The target was a DUF971 domain-containing protein from Gammaproteobacteria, possibly one domain of a longer chain. The binder was a nanobody, a single antibody domain that reaches its target mainly through three loops, CDR1, CDR2 and CDR3. Every structure and every outcome described here came from a structure prediction model; nothing was measured, and whether any of these designs really binds is unknown.

Target sequence: MAANGASIHISSHTGNESVITAAELREAAMDAGSKRERIDKGFIEVSENIRITEINRVGSTGVNIHFSDGHRRAIYPYAYLSNLASLSDK

Starting nanobody: EVQLVESGGGLVQTGDSLRLSCAASGSTSNILVMAWFRQAPGKQRELVARVFSESPPHYADFAKVRFTISRDTAKQTVYLQMSSLRPEDTAVYYCAVVSGPGLYWGQGTQVTVSS

Computed backbone of the complex, before any changes:
């Protein structure tokens, strides 16, 4: 898995590559704050030029991603990223 | 659990339009991504288009001009408007969703485009 500030790239064993943008990742965040916002508003409000600012490993099962809007609690299990990537194409 | 019901497939002629619908029911409060895939006989299943709630839709190259994906969040329904249909668009079209964190597939709807 490779990333830049605008997106992450996920490669499969078959050589397929999926791209998930920073905005898409922020919309897909499953931390408590993001879940609350989705309940309260019906959607996640995402800044126009949102970028990924950090990606940190969380044990062996996932990553934490920080965003340019200051959101830093989002955790993405690898299985979840794989599911998101399955609906993404380059 | 999410259940997906596709509709709108059928037999049409080259140049026709079709609109596919996929309604999601069940535990739909966390639907994050909705998508259409297709699988022609003897081919691998391929992405047609996907949409998150606020981000612009993404389309496969073959679909960019002729197909439009849209989503009605109130109905938890995703649509695929297909125009200028060609015989090579003949396939079973599948709806898929990611509803955090699960991935769910519909049963598919057949689209057949005759010459």
């Amino acid at each position: 898995m490779a990333a830049n500030g605008a997106s992450i790239h996920i490669s499969s064993h078959t050589g397929n590559e999926s791209v998930i943008t920073a905005a898409e990742l922020r919309e897909a965040a499953m931390d408590a704050g993001s879940k609350r916002e989705r309940i309260d508003k019906g959607f996640i409000e995402v800044s126009e030029n949102i970028r990924i600012t950090e990606i940190n490993r969380v044990g062996s099962t996932g990553v934490n991603i920080h965003f340019s809007d200051g959101h830093r609690r989002a955790i993405y299990p690898y299985a979840y990223l794989s599911n998101l990537a399955s609906l993404s194409d380059k | 659990e999410v259940q997906l019901v596709e509709s709108g497939g059928g037999l049409v002629q080259t140049g026709d339009s079709l609109r596919l619908s996929c309604a999601a029911s069940g535990s739909t409060s966390n639907i994050l991504v909705m998508a259409w895939f297709r699988q022609a006989p003897g081919k691998q299943r391929e992405l047609v288009a996907r949409v998150f709630s606020e981000s612009p839709p993404h389309y496969a190259d073959f679909a960019k001009v002729r197909f439009t994906i849209s989503r009605d969040t109130a109905k938890q329904t995703v649509y695929l408007q297909m125009s200028s249909l060609r015989p090579e668009d003949t396939a079973v079209y599948y709806c898929a969703v990611v509803s955090g964190p699960g991935l769910y597939w519909g049963q598919g709807t057949q689209v057949t485009v005759s010459s």

Residues are numbered sequentially along each chain shown.

The nanobody covered a largely helical surface of the target with three kinds of ground. At its center was a greasy patch around the target's Leu87, with Leu84, Asn83 and Tyr80 beside it. The binder's Val33, Ala35, Phe37, Val98 and Leu103 met Leu87. To one side lay an acidic stretch, Glu24 and Glu27: the binder's Arg50 formed a salt bridge with Glu24, while CDR2 residues 53 to 55 hydrogen-bonded to Glu27 through their backbone. Near the rim were basic residues, including Lys35, Arg38 and Lys90.

### Step 1: S55V with G100S

In CDR2, Ser55 hydrogen-bonded to the target's Glu27 through both backbone and side chain. In CDR3, Gly100 only grazed the target's Met30 and Tyr80. With both substitutions in place, predicted affinity was essentially unchanged, and the start remained the best design so far. Val55 kept the backbone hydrogen bond and lay against the target's Ala23, Glu24 and Glu27; Ser100 touched Met30. Added greasy contact may have offset the lost side-chain hydrogen bond, though the pair cannot be separated.

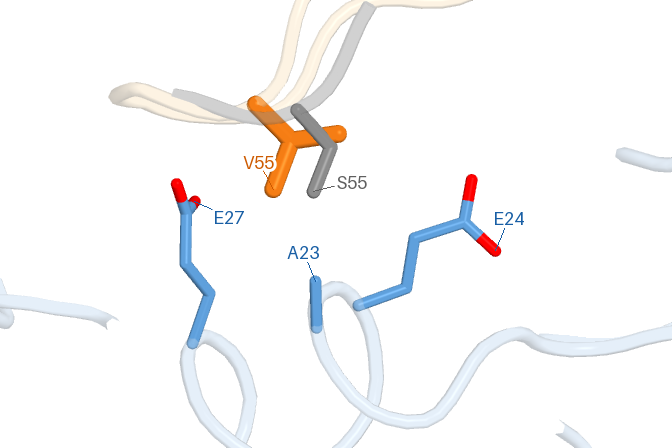
S55V in close-up, with the old side chain gray, the new one orange and the target's Ala23, Glu24 and Glu27 blue. The close-ups each come from a single predicted structure, whose polar contacts are dashed; the text follows the consensus of the predictions, so the two can differ.

### Step 2: F52L

Phe52, in CDR2, lay against the target's Glu24. Its replacement by leucine was expected to reduce affinity, so the substitution was dropped. The model could not place Leu52 with confidence, so its contacts are unclear. The smaller, non-aromatic side chain probably covered this spot less well.

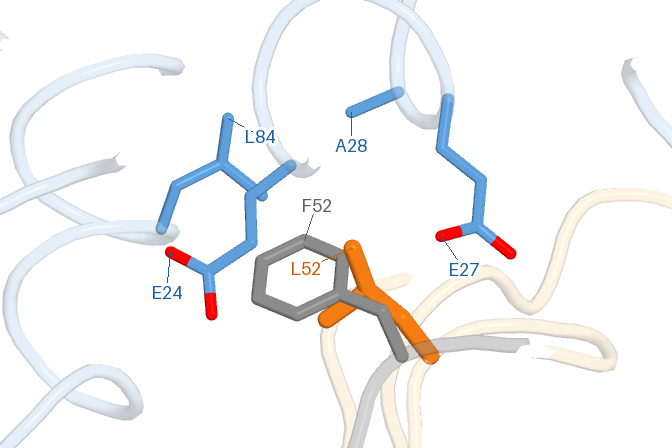
F52L in close-up, with the target's Glu24, Glu27, Ala28 and Leu84.

### Step 3: P101L

Pro101, in CDR3, touched the target's Tyr80 and hydrogen-bonded to Asn83 through its backbone. Leucine here left the modelled interface about as good as before, and the start was retained. Leu101 kept both contacts, which probably explains the small effect, although the binder's Leu32 lost its contact with the target's Ala28.

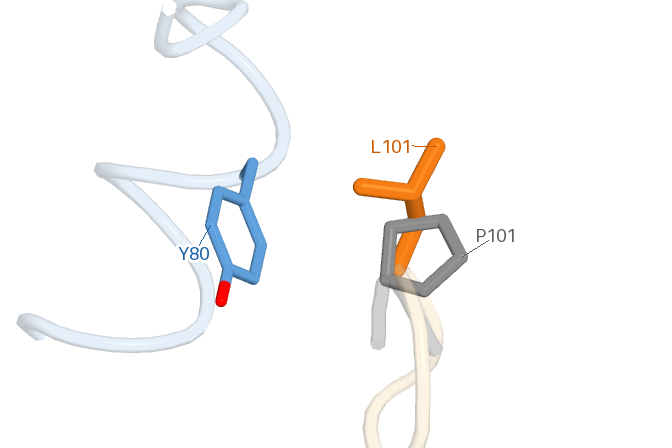
P101L in close-up, with the target's Tyr80.

### Step 4: R50N with A96L

Arg50, in CDR2, formed the salt bridge with the target's Glu24 and also lay against Leu87 and Ser88. Ala96, in CDR3, lightly touched Leu87. Together the two substitutions made the modelled interface deteriorate severely, and neither was kept. Neither new side chain could be placed reliably. Asparagine carries no charge to pair with Glu24, a likely part of the loss, but the bulkier Leu96 may have contributed too.

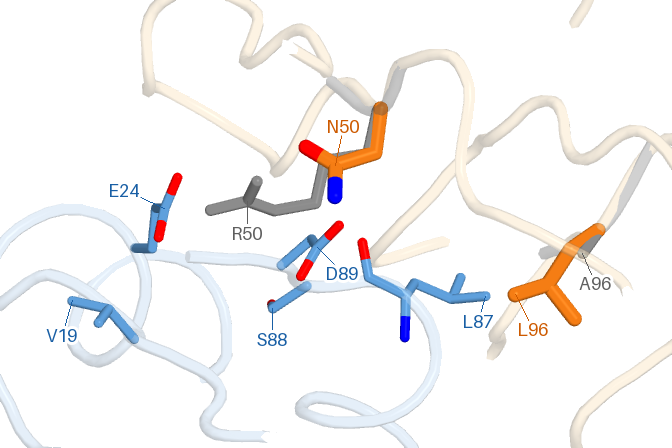
R50N and A96L laid onto the earlier design's pose, with the target's Val19, Glu24, Leu87, Ser88 and Asp89.

### Step 5: F52L with E54K

Phe52 again started against the target's Glu24. Its neighbor Glu54 lay against Phe43 and hydrogen-bonded to Glu27 through its backbone. This pair was predicted to bind about as well as the best design so far, which stayed in place. Leu52 reached Glu24 and Glu27, and Lys54 kept both of the old contacts. A positive lysine near acidic Glu27 may have compensated for the smaller residue 52, but no variant tested E54K alone.

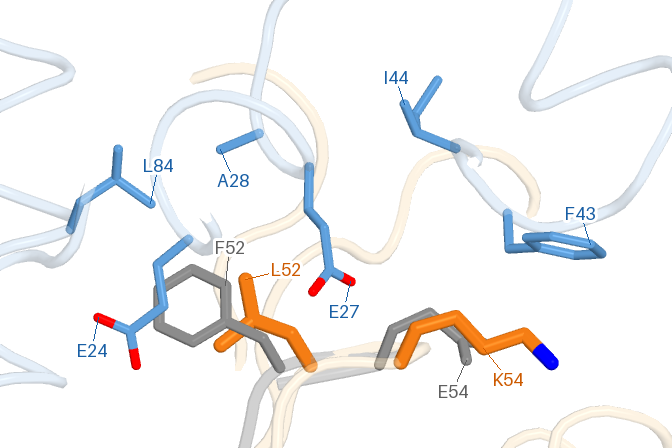
F52L and E54K in close-up, with the target's Glu24, Glu27, Ala28, Phe43, Ile44 and Leu84.

### Step 6: S29D

Ser29, in CDR1, came only marginally near the target's Arg38. Aspartate at this position brought no clear change in predicted affinity, and the start was retained. Asp29 made no lasting contact, so its negative charge found no partner in basic Arg38. Elsewhere, the binder's Val98 lost its contact with the target's Tyr80.

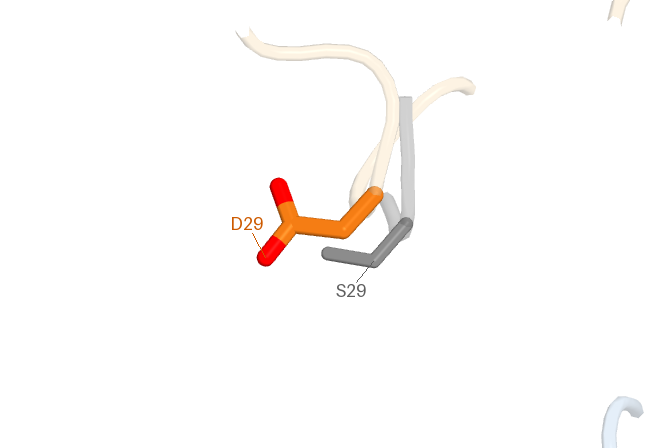
S29D in close-up, with no target residue near enough to be drawn.

### Step 7: E54Q with L103H

Glu54 touched the target's Phe43 and held Glu27 through its backbone; Leu103, in CDR3, lay against Asn83 and Leu87. The double substitution was expected to reduce affinity and was set aside. Gln54 kept its contacts and added one with Glu27. His103 hydrogen-bonded to Asn83 but no longer met Leu87. Losing greasy contact there is a plausible cause, though the two changes were not tested apart.

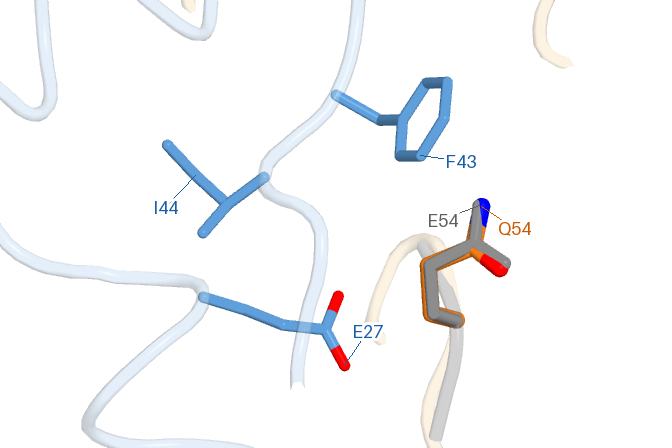
E54Q in close-up, with the target's Glu27, Phe43 and Ile44.

### Step 8: L32T

Leu32, in CDR1, touched the target's Ala28, Arg38 and Tyr80. Its replacement by threonine was expected to enhance affinity, and L32T was carried forward in a new best design so far. Thr32 kept only Ala28, while the neighboring Asn30 gained a hydrogen bond to Arg38. A smaller, more polar residue may suit this mixed ground better than leucine. Contacts were also lost, between Arg50 and the target's Ser88 and between Pro101 and Tyr80, so the contacts explain the gain only in part.

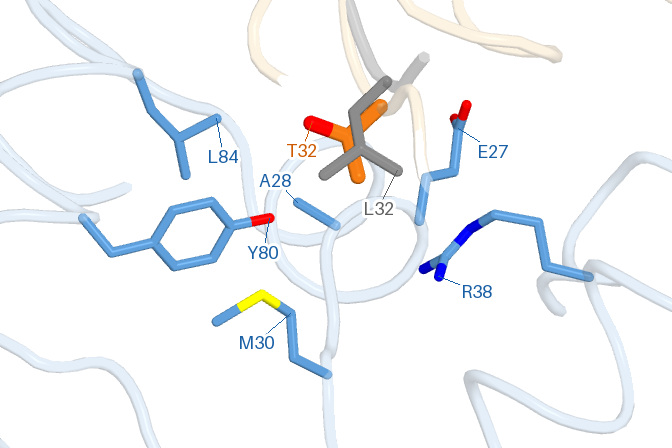
L32T in close-up, with the target's Glu27, Ala28, Met30, Arg38, Tyr80 and Leu84.

### Step 9: S53Y

Ser53, in CDR2, hydrogen-bonded to the target's Glu27 through backbone and side chain. Tyrosine in its place gave a modelled interface of similar quality, and the design carrying L32T remained the best so far. Tyr53 kept the backbone hydrogen bond, hydrogen-bonded to Arg38 and spread over Glu27, Arg38 and Phe43. These additions may simply have balanced the lost side-chain bond to Glu27.

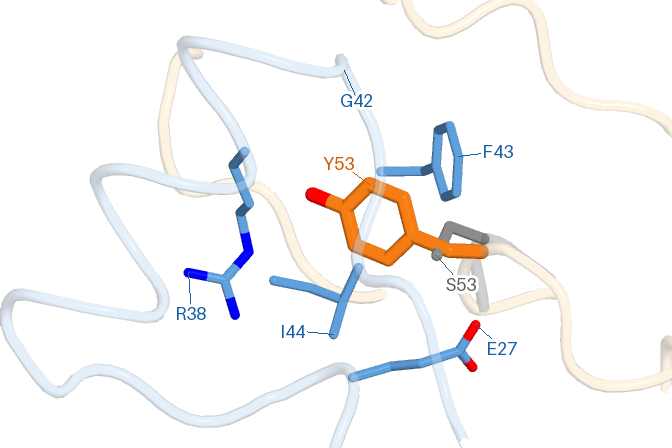
S53Y in close-up, with the target's Glu27, Arg38, Gly42, Phe43 and Ile44.

### Step 10: H58Y

At the edge of CDR2, His58 made no lasting contact with the target in the best design so far. Tyrosine there had little effect on predicted affinity and was not adopted. Tyr58 lay against the target's Asp89, a single contact at the rim that apparently added little.

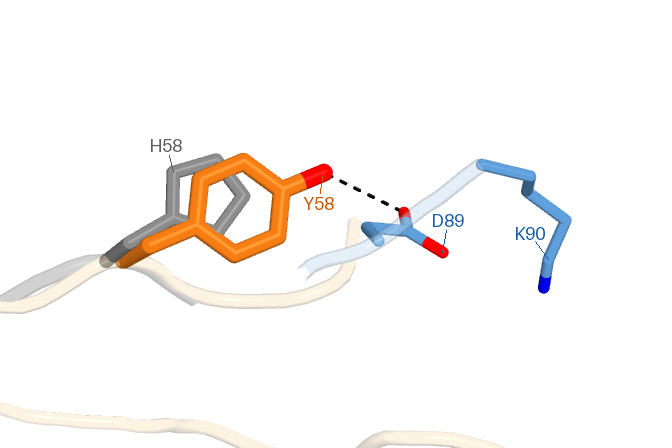
H58Y in close-up, with the target's Asp89 and Lys90.

### Step 11: N30Q with P101G

Asn30, in CDR1, hydrogen-bonded to the target's Arg38, and Pro101 held Asn83 through its backbone. With both residues replaced, the modelled interface improved greatly, and the pair joined L32T in the new best design so far. Gln30 kept the bond to Arg38, added one to the backbone of Lys35, and touched Met30 and Lys35. Gly101 preserved the backbone bond to Asn83. Glutamine's longer polar side chain probably helped, but the share owed to glycine is unknown.

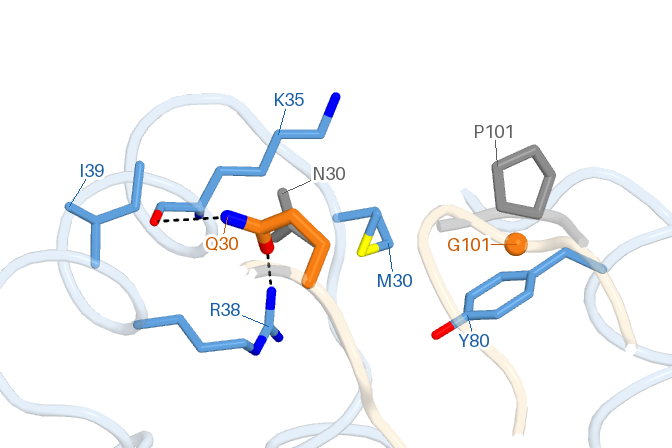
N30Q and P101G in close-up, with the target's Met30, Lys35, Arg38, Ile39 and Tyr80.

### Step 12: F52L with E54K

This pair returned on the improved background, where Phe52 touched the target's Ala28 as well as Glu24. Glu54 still lay against Phe43 and held Glu27 through its backbone. This time the pair was expected to reduce affinity, and both residues reverted. Leu52 met Glu24 and Glu27 but not Ala28; Lys54 kept the old contacts. Phe52 perhaps had more to lose here, although Ser53 and Arg50 gained contacts elsewhere.

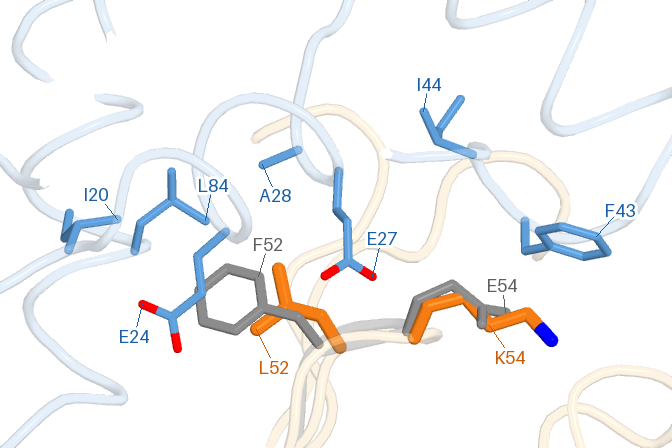
F52L and E54K in close-up, with the target's Ile20, Glu24, Glu27, Ala28, Phe43, Ile44 and Leu84.

### Step 13: H58L

His58 still had no lasting contact with the target. Leucine at this position improved the modelled interface, and H58L was added to the best design so far. Leu58 lay against the target's Ser88 and Lys90. Its greasy side chain may cover the carbon chain of Lys90. One possible drawback was that the binder's Lys64 now sat near Lys90, two positive charges close together.

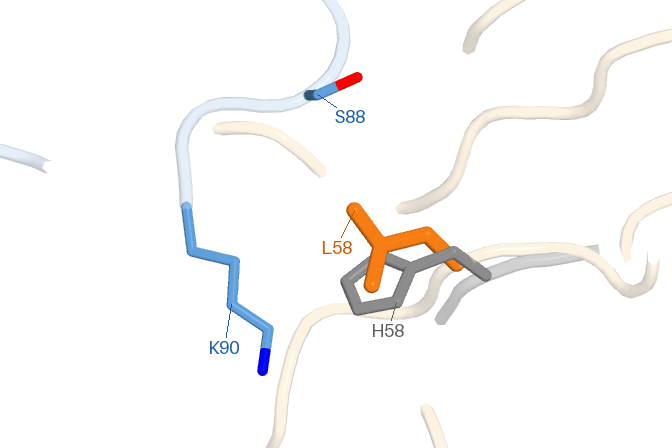
H58L in close-up, with the target's Ser88 and Lys90.

### Step 14: G100D

Gly100, in CDR3, came only lightly against the target's Met30. Aspartate made no clear difference to predicted affinity, and glycine was retained. Asp100 brushed Met30 and Lys35 without forming a salt bridge, so its charge seems to have gained little.

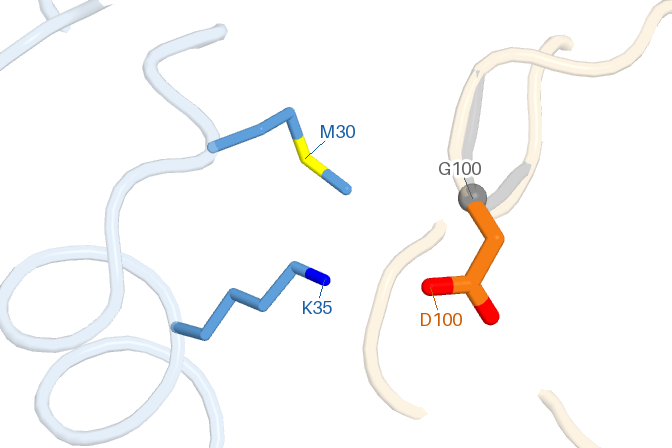
G100D in close-up, with the target's Met30 and Lys35.

### Step 15: F52L

Phe52 was again in contact with the target's Glu24 and Ala28. Changed alone on this background, it gave way to a leucine that was expected to reduce affinity, and phenylalanine stayed. Leu52 touched Glu24 and Glu27 but lost Ala28. The larger aromatic ring probably filled this site better.

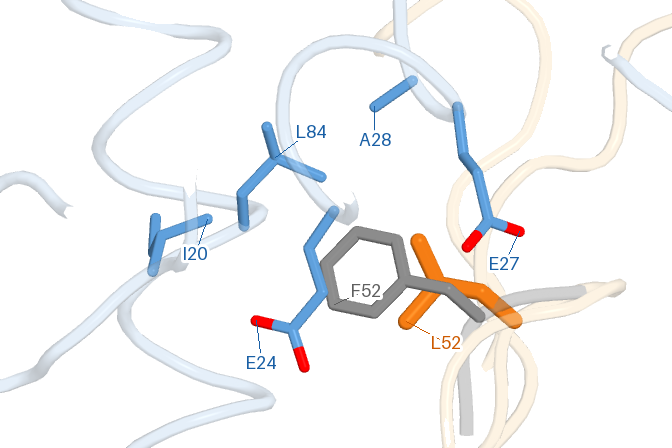
F52L in close-up, with the target's Ile20, Glu24, Glu27, Ala28 and Leu84.

### Step 16: E54L

Glu54 lay against the target's Phe43, with its backbone bonded to Glu27. Leucine left predicted affinity much as it was, and the best design so far did not change. Leu54 kept both contacts. Because the hydrogen bond came from the backbone, it could survive the change of side chain.

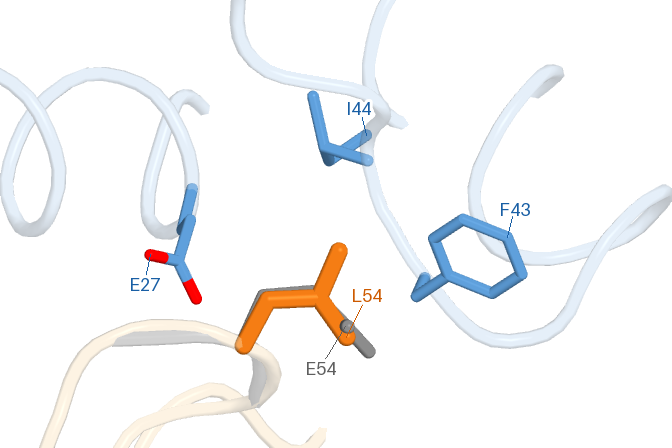
E54L in close-up, with the target's Glu27, Phe43 and Ile44.

### Step 17: Q30E

Gln30 hydrogen-bonded to the target's Arg38 and to the backbone of Lys35, and touched Met30 and Lys35. Glutamate was expected to reduce affinity, so glutamine was kept. Glu30 formed a salt bridge with Lys35, but the other contacts disappeared. The new charge pair probably did not repay that loss.

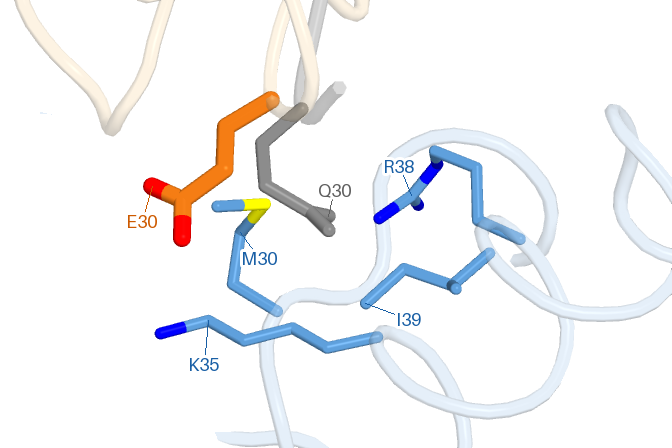
Q30E in close-up, with the target's Met30, Lys35, Arg38 and Ile39.

### The best design and what this target wants

The best design overall was the one reached at step 13, carrying N30Q, L32T, H58L and P101G. Its modelled interface was far better than that of the start.

Final nanobody: EVQLVESGGGLVQTGDSLRLSCAASGSTSQITVMAWFRQAPGKQRELVARVFSESPPLYADFAKVRFTISRDTAKQTVYLQMSSLRPEDTAVYYCAVVSGGGLYWGQGTQVTVSS

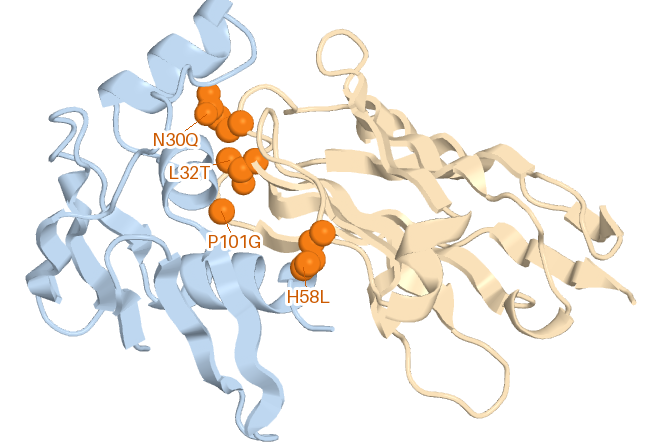
The whole final complex, with the target pale blue, the binder pale orange and the side chains that differ from the start as orange spheres.

The predictions favor a greasy center. Val33, Ala35, Phe37, Val98 and Leu103 gather around the target's Leu87, and polar replacements there look risky, although L103H was tested only alongside another change. Beside that center, a positive residue at 50 suits the target's Glu24. Losing it coincided with the largest predicted setback, but A96L was changed at the same time.

Position 52 favors a large aromatic side chain: leucine alone was predicted to be worse on both backgrounds tried. Position 54 is more forgiving, since its grip on Glu27 comes from the backbone. Positions 53 and 55 also hold Glu27 by backbone, and larger side chains there brought no clear gain.

In CDR1, a small polar residue at 32 and a long, neutral, polar one at 30 are favored near the target's Arg38 and Lys35. A negative charge is not automatically better beside these basic residues: glutamate at 30 was predicted to be worse, and aspartate at 29 or 100 made no clear difference. At the rim, position 58 favors leucine over histidine or tyrosine. At 101, the backbone bond to Asn83 survived every residue tried; glycine belongs to the best design, but its own contribution remains unproven.